Review of a nanobody against an Acidobacteriota response regulatory domain

Target, a response regulatory domain-containing protein from an Acidobacteriota bacterium: MVRSAHSLSRKLLILCVEDNEVQLRLRKLVLERDGYFVVSACNATEALRVFRKNPVCLVLTDHTLRGATGTQLAARMKRLKPEVPIVLYSGRPPESMGPVDCYIHKSESVEHFLSMIGDLVTRSAK

Starting binder, a 123-residue nanobody (VHH): QVQLVESGGGLAKPGGSLRLSCVATGTTSDILGPGWYRQAPGKDRELVAEIVTEDNINYADSVKGRFTISRDDAKNAVYLQMSDLKSEDTAVYYCNIILINPKVSIEDIEEYWGQGTRVTVSS

The site spanned two helical stretches of the target and a loop. On the first helix, binder Leu32 (CDR1) lay against target Leu29, Val30 and Arg33, while acidic binder residues paired with Arg25 and Arg33. In CDR3, the backbone of Pro102 and Val104 hydrogen-bonded to the second helix around target Val110 and Glu111. Binder Ile106 reached both helices, and Ser105 and Glu107 met the loop at target Ser107 and Lys106.

Residues are numbered sequentially along each chain, not by an antibody scheme. Nothing was assayed; all structures and effects on binding were predicted by a model. The baseline is the best design at each point, initially the starting binder.

1. Gly33→Gln with Pro102→Lys likely made a poorer binder than the baseline. Gln33 rested on target Leu29, which glycine had only grazed. Lys102 kept the backbone hydrogen bonds and leaned on target Glu111, while binder Lys103 lost its packing there. The loss could not be assigned to either edit.

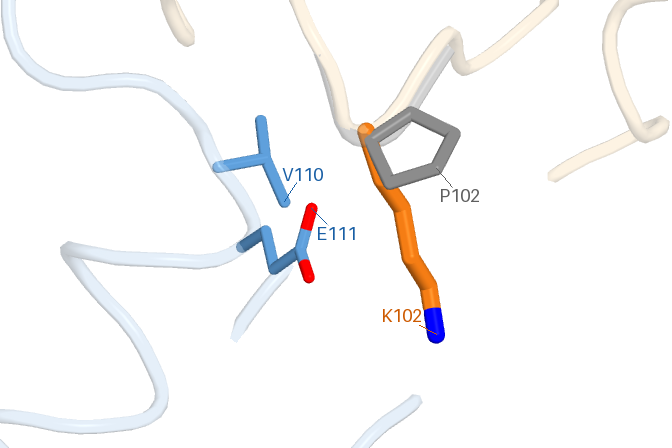
Pro102→Lys is shown with the old side chain in gray, the new one in orange, and target Val110 and Glu111 in blue. These views use one predicted model apiece and draw its polar contacts as dashes; the text counts only contacts that most of the models share.

2. For Pro34→Ala, the predicted verdict was an improved binder, and the edit was carried forward. Neither residue had a steady target contact. Elsewhere, binder Asn56 gained a hydrogen bond to target Glu32, and binder Ile98 eased off target Leu26. Removing proline's backbone constraint may have let the neighboring loops settle differently.

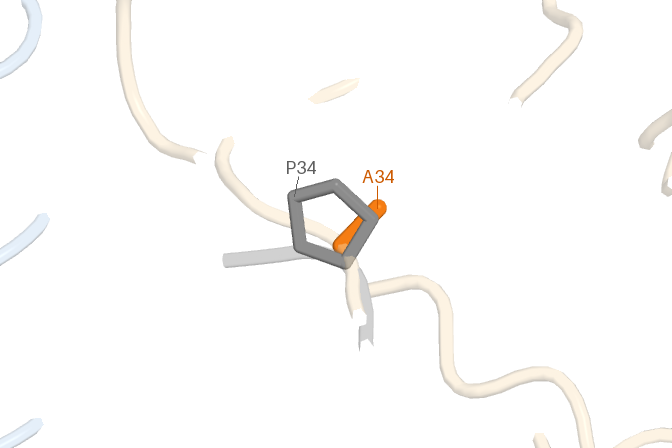
Pro34→Ala is shown with no target residue close enough to draw.

3. Pro102→Tyr was best read as a neutral edit for predicted binding and was not kept. The ring lay against target Val110, Glu111 and Leu114, but this position's backbone bond to Val110 disappeared, as did binder Ile100's contact with it. These losses may have offset the gains, which included a hydrogen bond from binder Asn96 to target Arg25.

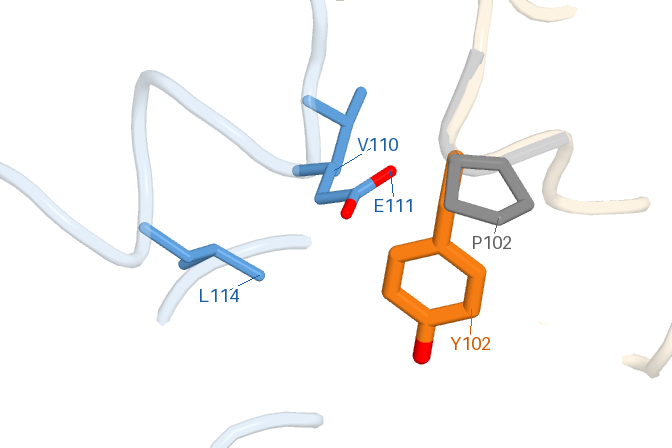
Pro102→Tyr is shown with target Val110, Glu111 and Leu114.

4. Modeling suggested that, upon Leu32→Met and Asn96→Asp, the binder lost affinity. Methionine touched the same target residues as leucine, and Asp96 turned a glancing contact with target Arg25 into a salt bridge. Binder Ile100 came away from target Val110. Methionine's flexibility or the cost of desolvating aspartate may have outweighed the new charge pair, but the edits were not separated.

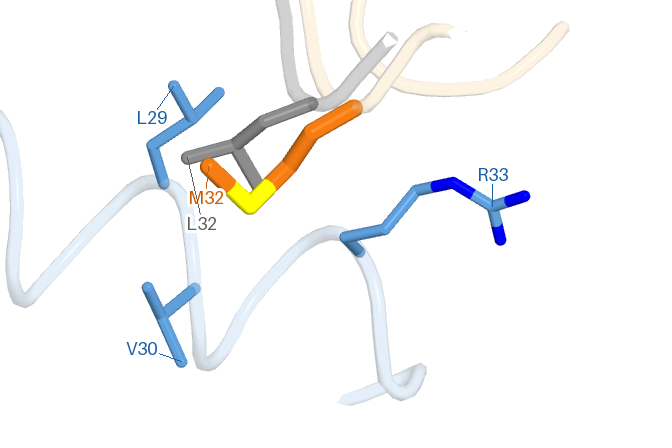
Leu32→Met is shown with target Leu29, Val30 and Arg33.

5. Val104→Ala left the binder likely on par with the baseline, which stayed in place. The hydrogen bond to target Val110 survived, although binder Lys103 stopped packing against target Glu111. That bond joined the two backbones, which probably explained why a smaller side chain was tolerated.

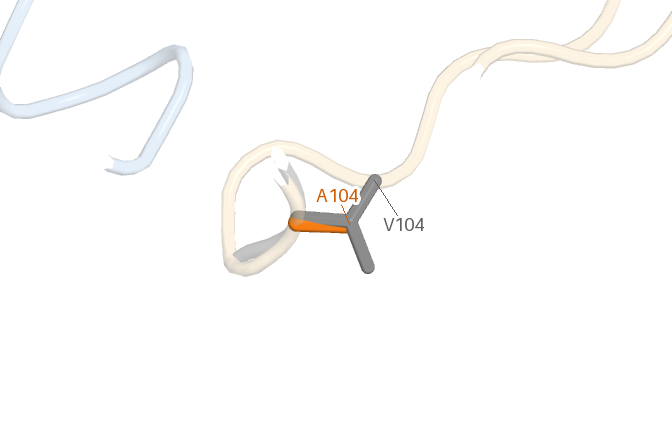
Val104→Ala is shown with no target residue near enough to include.

6. The design combining Val104→Ala and Ser105→Pro was predicted to be an equivalent binder and was not adopted. Ala104 held the backbone bond to target Val110, and proline sat against target Ser107 as serine had. The binder loop apparently accommodated the rigid ring without net cost.

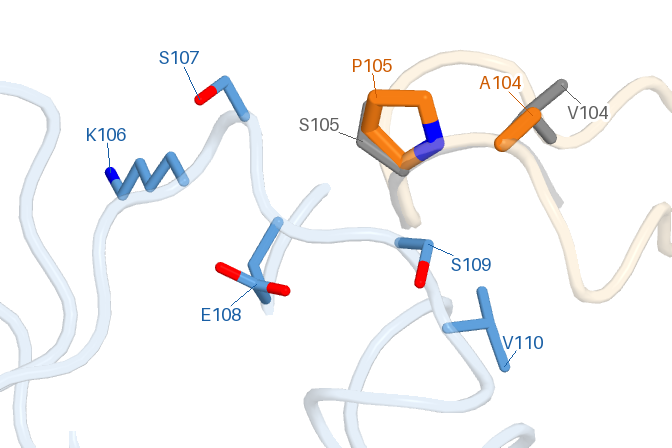
Ser105→Pro and Val104→Ala are shown with target Lys106 through Val110.

7. Leu32→Gln with Ser105→His amounted to a large downgrade to predicted binding. Gln32 hydrogen-bonded to target Arg33 but gave up leucine's contacts with target Leu29 and Val30. His105 still touched target Ser107. Losing nonpolar contact on the first helix seemed the likelier cause, though histidine could have contributed.

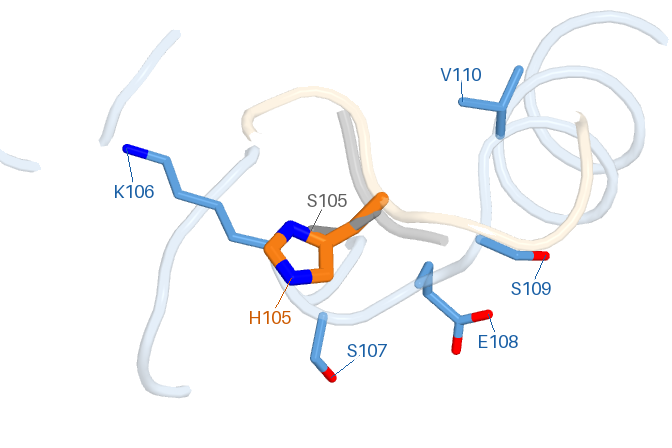
Ser105→His is shown with target Lys106 through Val110.

8. With Pro102→Trp, the binder retained its modeled affinity, and the baseline stood. Tryptophan preserved the backbone bonds to target Val110 and Glu111 and added packing against Val110 and Leu114, while binder Lys103 lost its packing against Glu111. As with tyrosine, more aromatic surface here brought no net benefit.

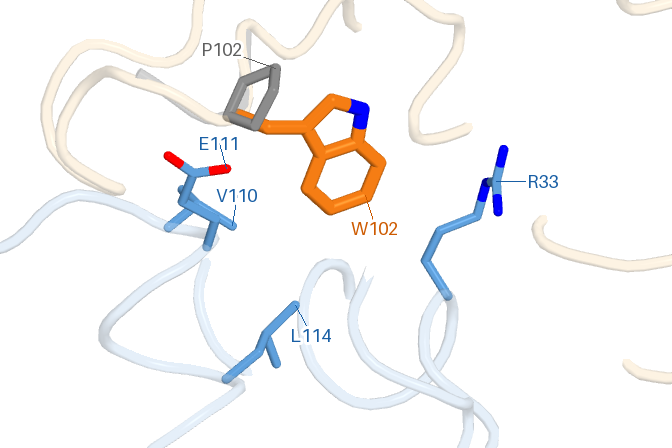
Pro102→Trp is shown with target Arg33, Val110, Glu111 and Leu114.

9. Leu32→Thr likely gave a poorer binder than the baseline. The shorter, more polar residue lost target Leu29 and Val30 and only brushed Arg33. Binder Ile98 and Ile100 picked up contact with Leu29, evidently without compensating. This single edit supported the inference that position 32 needed to cover that hydrophobic patch.

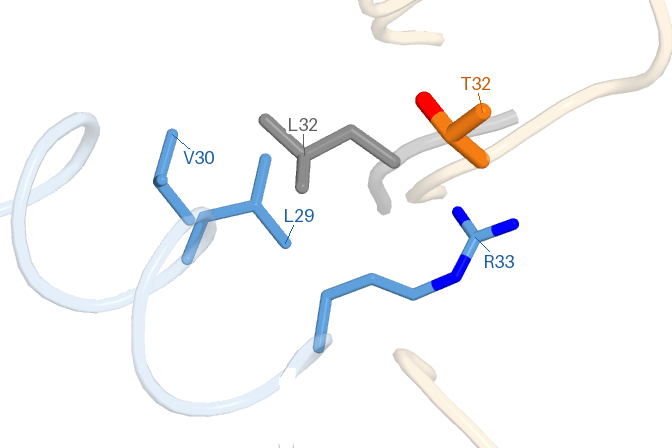
Leu32→Thr is shown with target Leu29, Val30 and Arg33.

10. The computed verdict on Val104→Thr with Ser105→Val was an equivalent binder, so neither edit was kept. The backbone bond to target Val110 and the contact with target Ser107 both persisted. Binder Pro102 gained packing against target Glu111, while binder Ile106 lost target Arg27. Both edited positions again appeared tolerant.

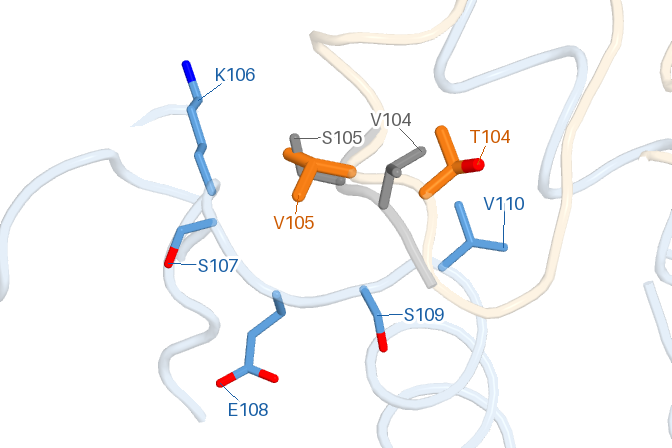
Ser105→Val and Val104→Thr are shown with target Lys106 through Val110.

11. Glu107→Trp registered as a downgrade to predicted binding. In the baseline, the glutamate lay against target Lys106 and formed a salt bridge with it. Tryptophan touched target Gln23 instead. A bulky neutral ring was probably a poor exchange for a complementary charge at this polar spot.

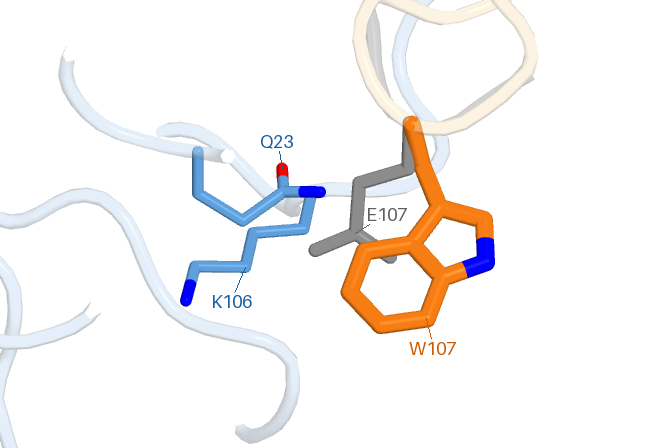
Glu107→Trp is shown with target Gln23 and Lys106.

12. After Ile98→Val and Ser105→Arg, modeling indicated about the same affinity, leaving the baseline unchanged. Val98 settled against target Leu29, where isoleucine had only skimmed the helix, and Arg105 stayed on target Ser107. A new salt bridge from binder Asp55 to target Lys11 may have balanced the loss of binder Glu107's packing against target Lys106.

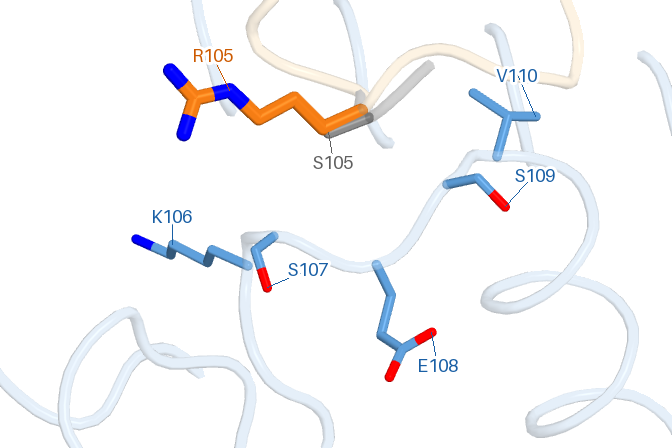
Ser105→Arg is shown with target Lys106 through Val110.

13. Asp55→Thr produced a binder likely level with the baseline and was not retained. This CDR2 aspartate had made only faint contact with target Lys11, and threonine had no lasting partner. Binder Asn96 gained a hydrogen bond to target Arg25, without evident benefit. Position 55 appeared peripheral.

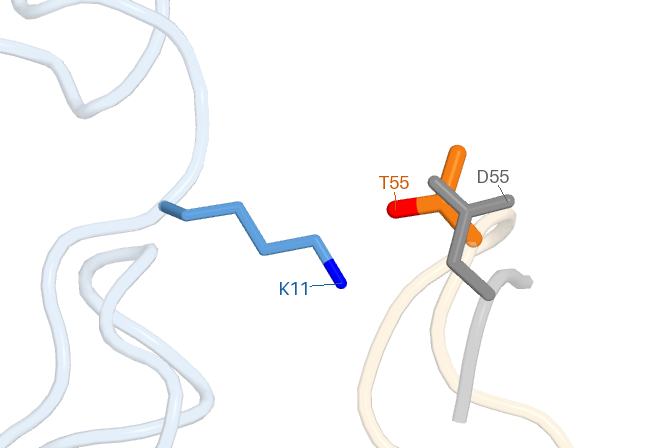
Asp55→Thr is shown with target Lys11.

14. The design with Gly33→Tyr and Val104→Leu was predicted to be an improved binder, and both edits joined Ala34 in the baseline. Tyr33 lay against target Leu29, where glycine had made no steady contact. Leu104 kept the backbone bond to target Val110. Added cover for the hydrophobic helix face was a plausible reason for the gain, though neither edit was tried alone.

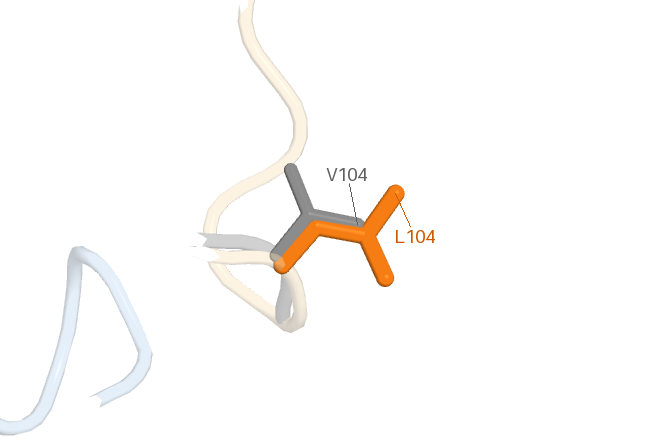
Val104→Leu is shown with no target residue within drawing range.

15. Leu104→Asn with Ile106→Trp was a large downgrade to modeled binding. Asn104 preserved the backbone bond. Ile106 had rested on target Val30 and Phe113; tryptophan also reached Arg27, Tyr89 and Val110 and hydrogen-bonded to Tyr89. Binder Lys103 lost its packing against target Glu111. The wider contacts did not explain the drop, which might have reflected crowding at 106, polarity at 104, or both.

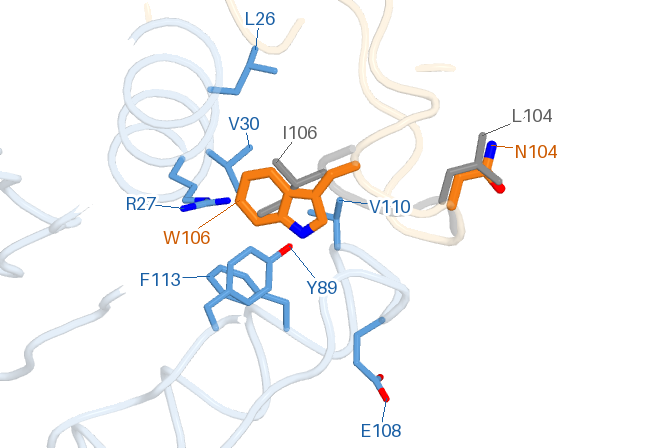
Ile106→Trp and Leu104→Asn are shown with target residues including Arg27, Val30, Tyr89, Val110 and Phe113.

16. Modeling suggested that Leu104→Thr with Ile106→Val cost the binder affinity. Thr104 kept the backbone bond, and Val106 still touched target Val30 and Phe113. Binder Asp73 and Glu107 even gained salt bridges to target Arg33 and Arg27, respectively. The contacts offered no clear cause, although the smaller side chains may have buried less nonpolar surface.

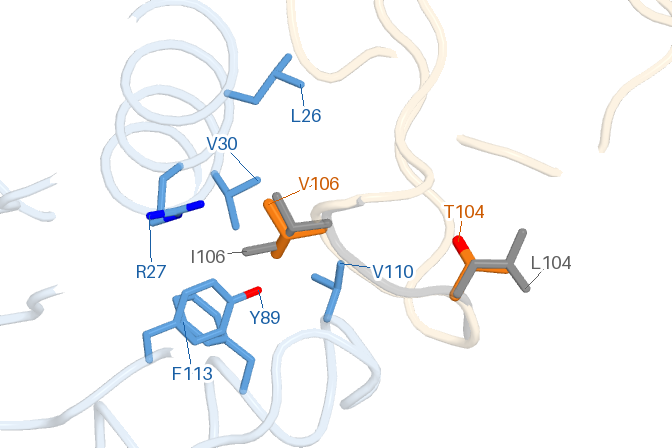
Ile106→Val and Leu104→Thr are shown with target residues including Val30, Val110 and Phe113.

17. Ser105→Pro with Ile109→Ala likely made a better binder than the baseline, and both edits were kept. Pro105 stayed against target Ser107, and Ala109 against target Leu26. Binder Ile106 gained contact with target Val110 and binder Asp73 paired with target Arg33, while binder Asn56 lost its bond to target Glu32. A stiffer loop with less bulk at 109 may have seated better. Proline had been neutral alongside Ala104 in design 6, so the gain could have come from Ala109 or from the combination.

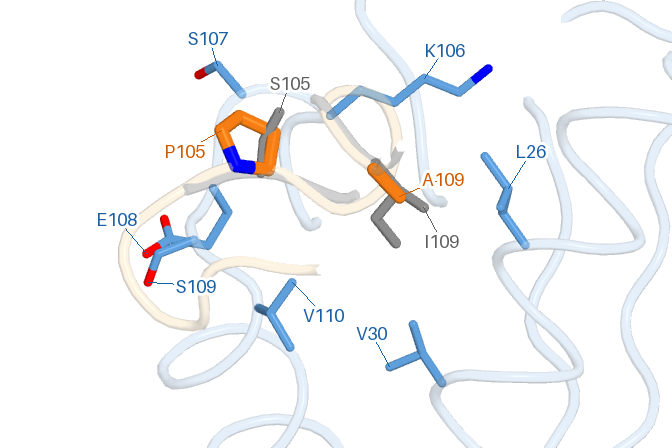
Ser105→Pro and Ile109→Ala are shown with target Leu26, Val30 and Lys106 through Val110.

Design 17 was the best overall, with this sequence: QVQLVESGGGLAKPGGSLRLSCVATGTTSDILYAGWYRQAPGKDRELVAEIVTEDNINYADSVKGRFTISRDDAKNAVYLQMSDLKSEDTAVYYCNIILINPKLPIEDAEEYWGQGTRVTVSS

It carried Gly33→Tyr, Pro34→Ala, Val104→Leu, Ser105→Pro and Ile109→Ala. It was predicted to be a far better binder than the start, and its interface was modeled with confidence.

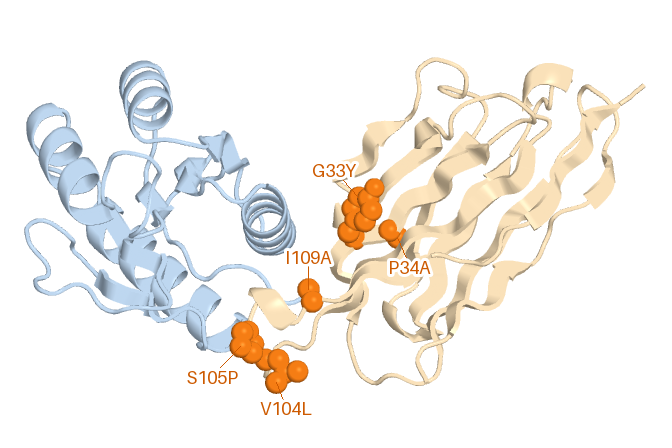
The final complex is shown with the target in pale blue, the binder in pale orange, and side chains that differ from the start as orange spheres.

The predictions favored a binder that covered target Leu26, Leu29, Val30, Val110 and Phe113 with nonpolar side chains of suitable size. Binder Leu32 and Ile106 appeared to anchor this coverage. Every design that replaced either fared worse, although only Leu32→Thr was tested alone. Alanine was preferred to proline at binder position 34. Tyr33 with Leu104, and Pro105 with Ala109, were favored as pairs.

Binder positions 102 and 104 held the second helix through backbone hydrogen bonds and, like 105, accepted several side chains. Around this core, the models favored complementary charges. In the final design, binder Lys103 paired with target Glu111, binder Glu107 with target Arg27, and framework Asp73 with target Arg33. Of these binder residues, only Glu107 was probed by an edit. Binder Arg71 also lay near target Arg33, a possible repulsion that went untested.

The predictions argued against short or polar residues at binder position 32, against trading the acid at 107 for a bulky aromatic and, less certainly, against enlarging or trimming Ile106. Extra contacts were no reliable guide, since aromatics at 102 brought no net gain and several poorer designs had new hydrogen bonds or salt bridges. What the models favored was a close hydrophobic fit, with the backbone pairing and surrounding charge pairs preserved.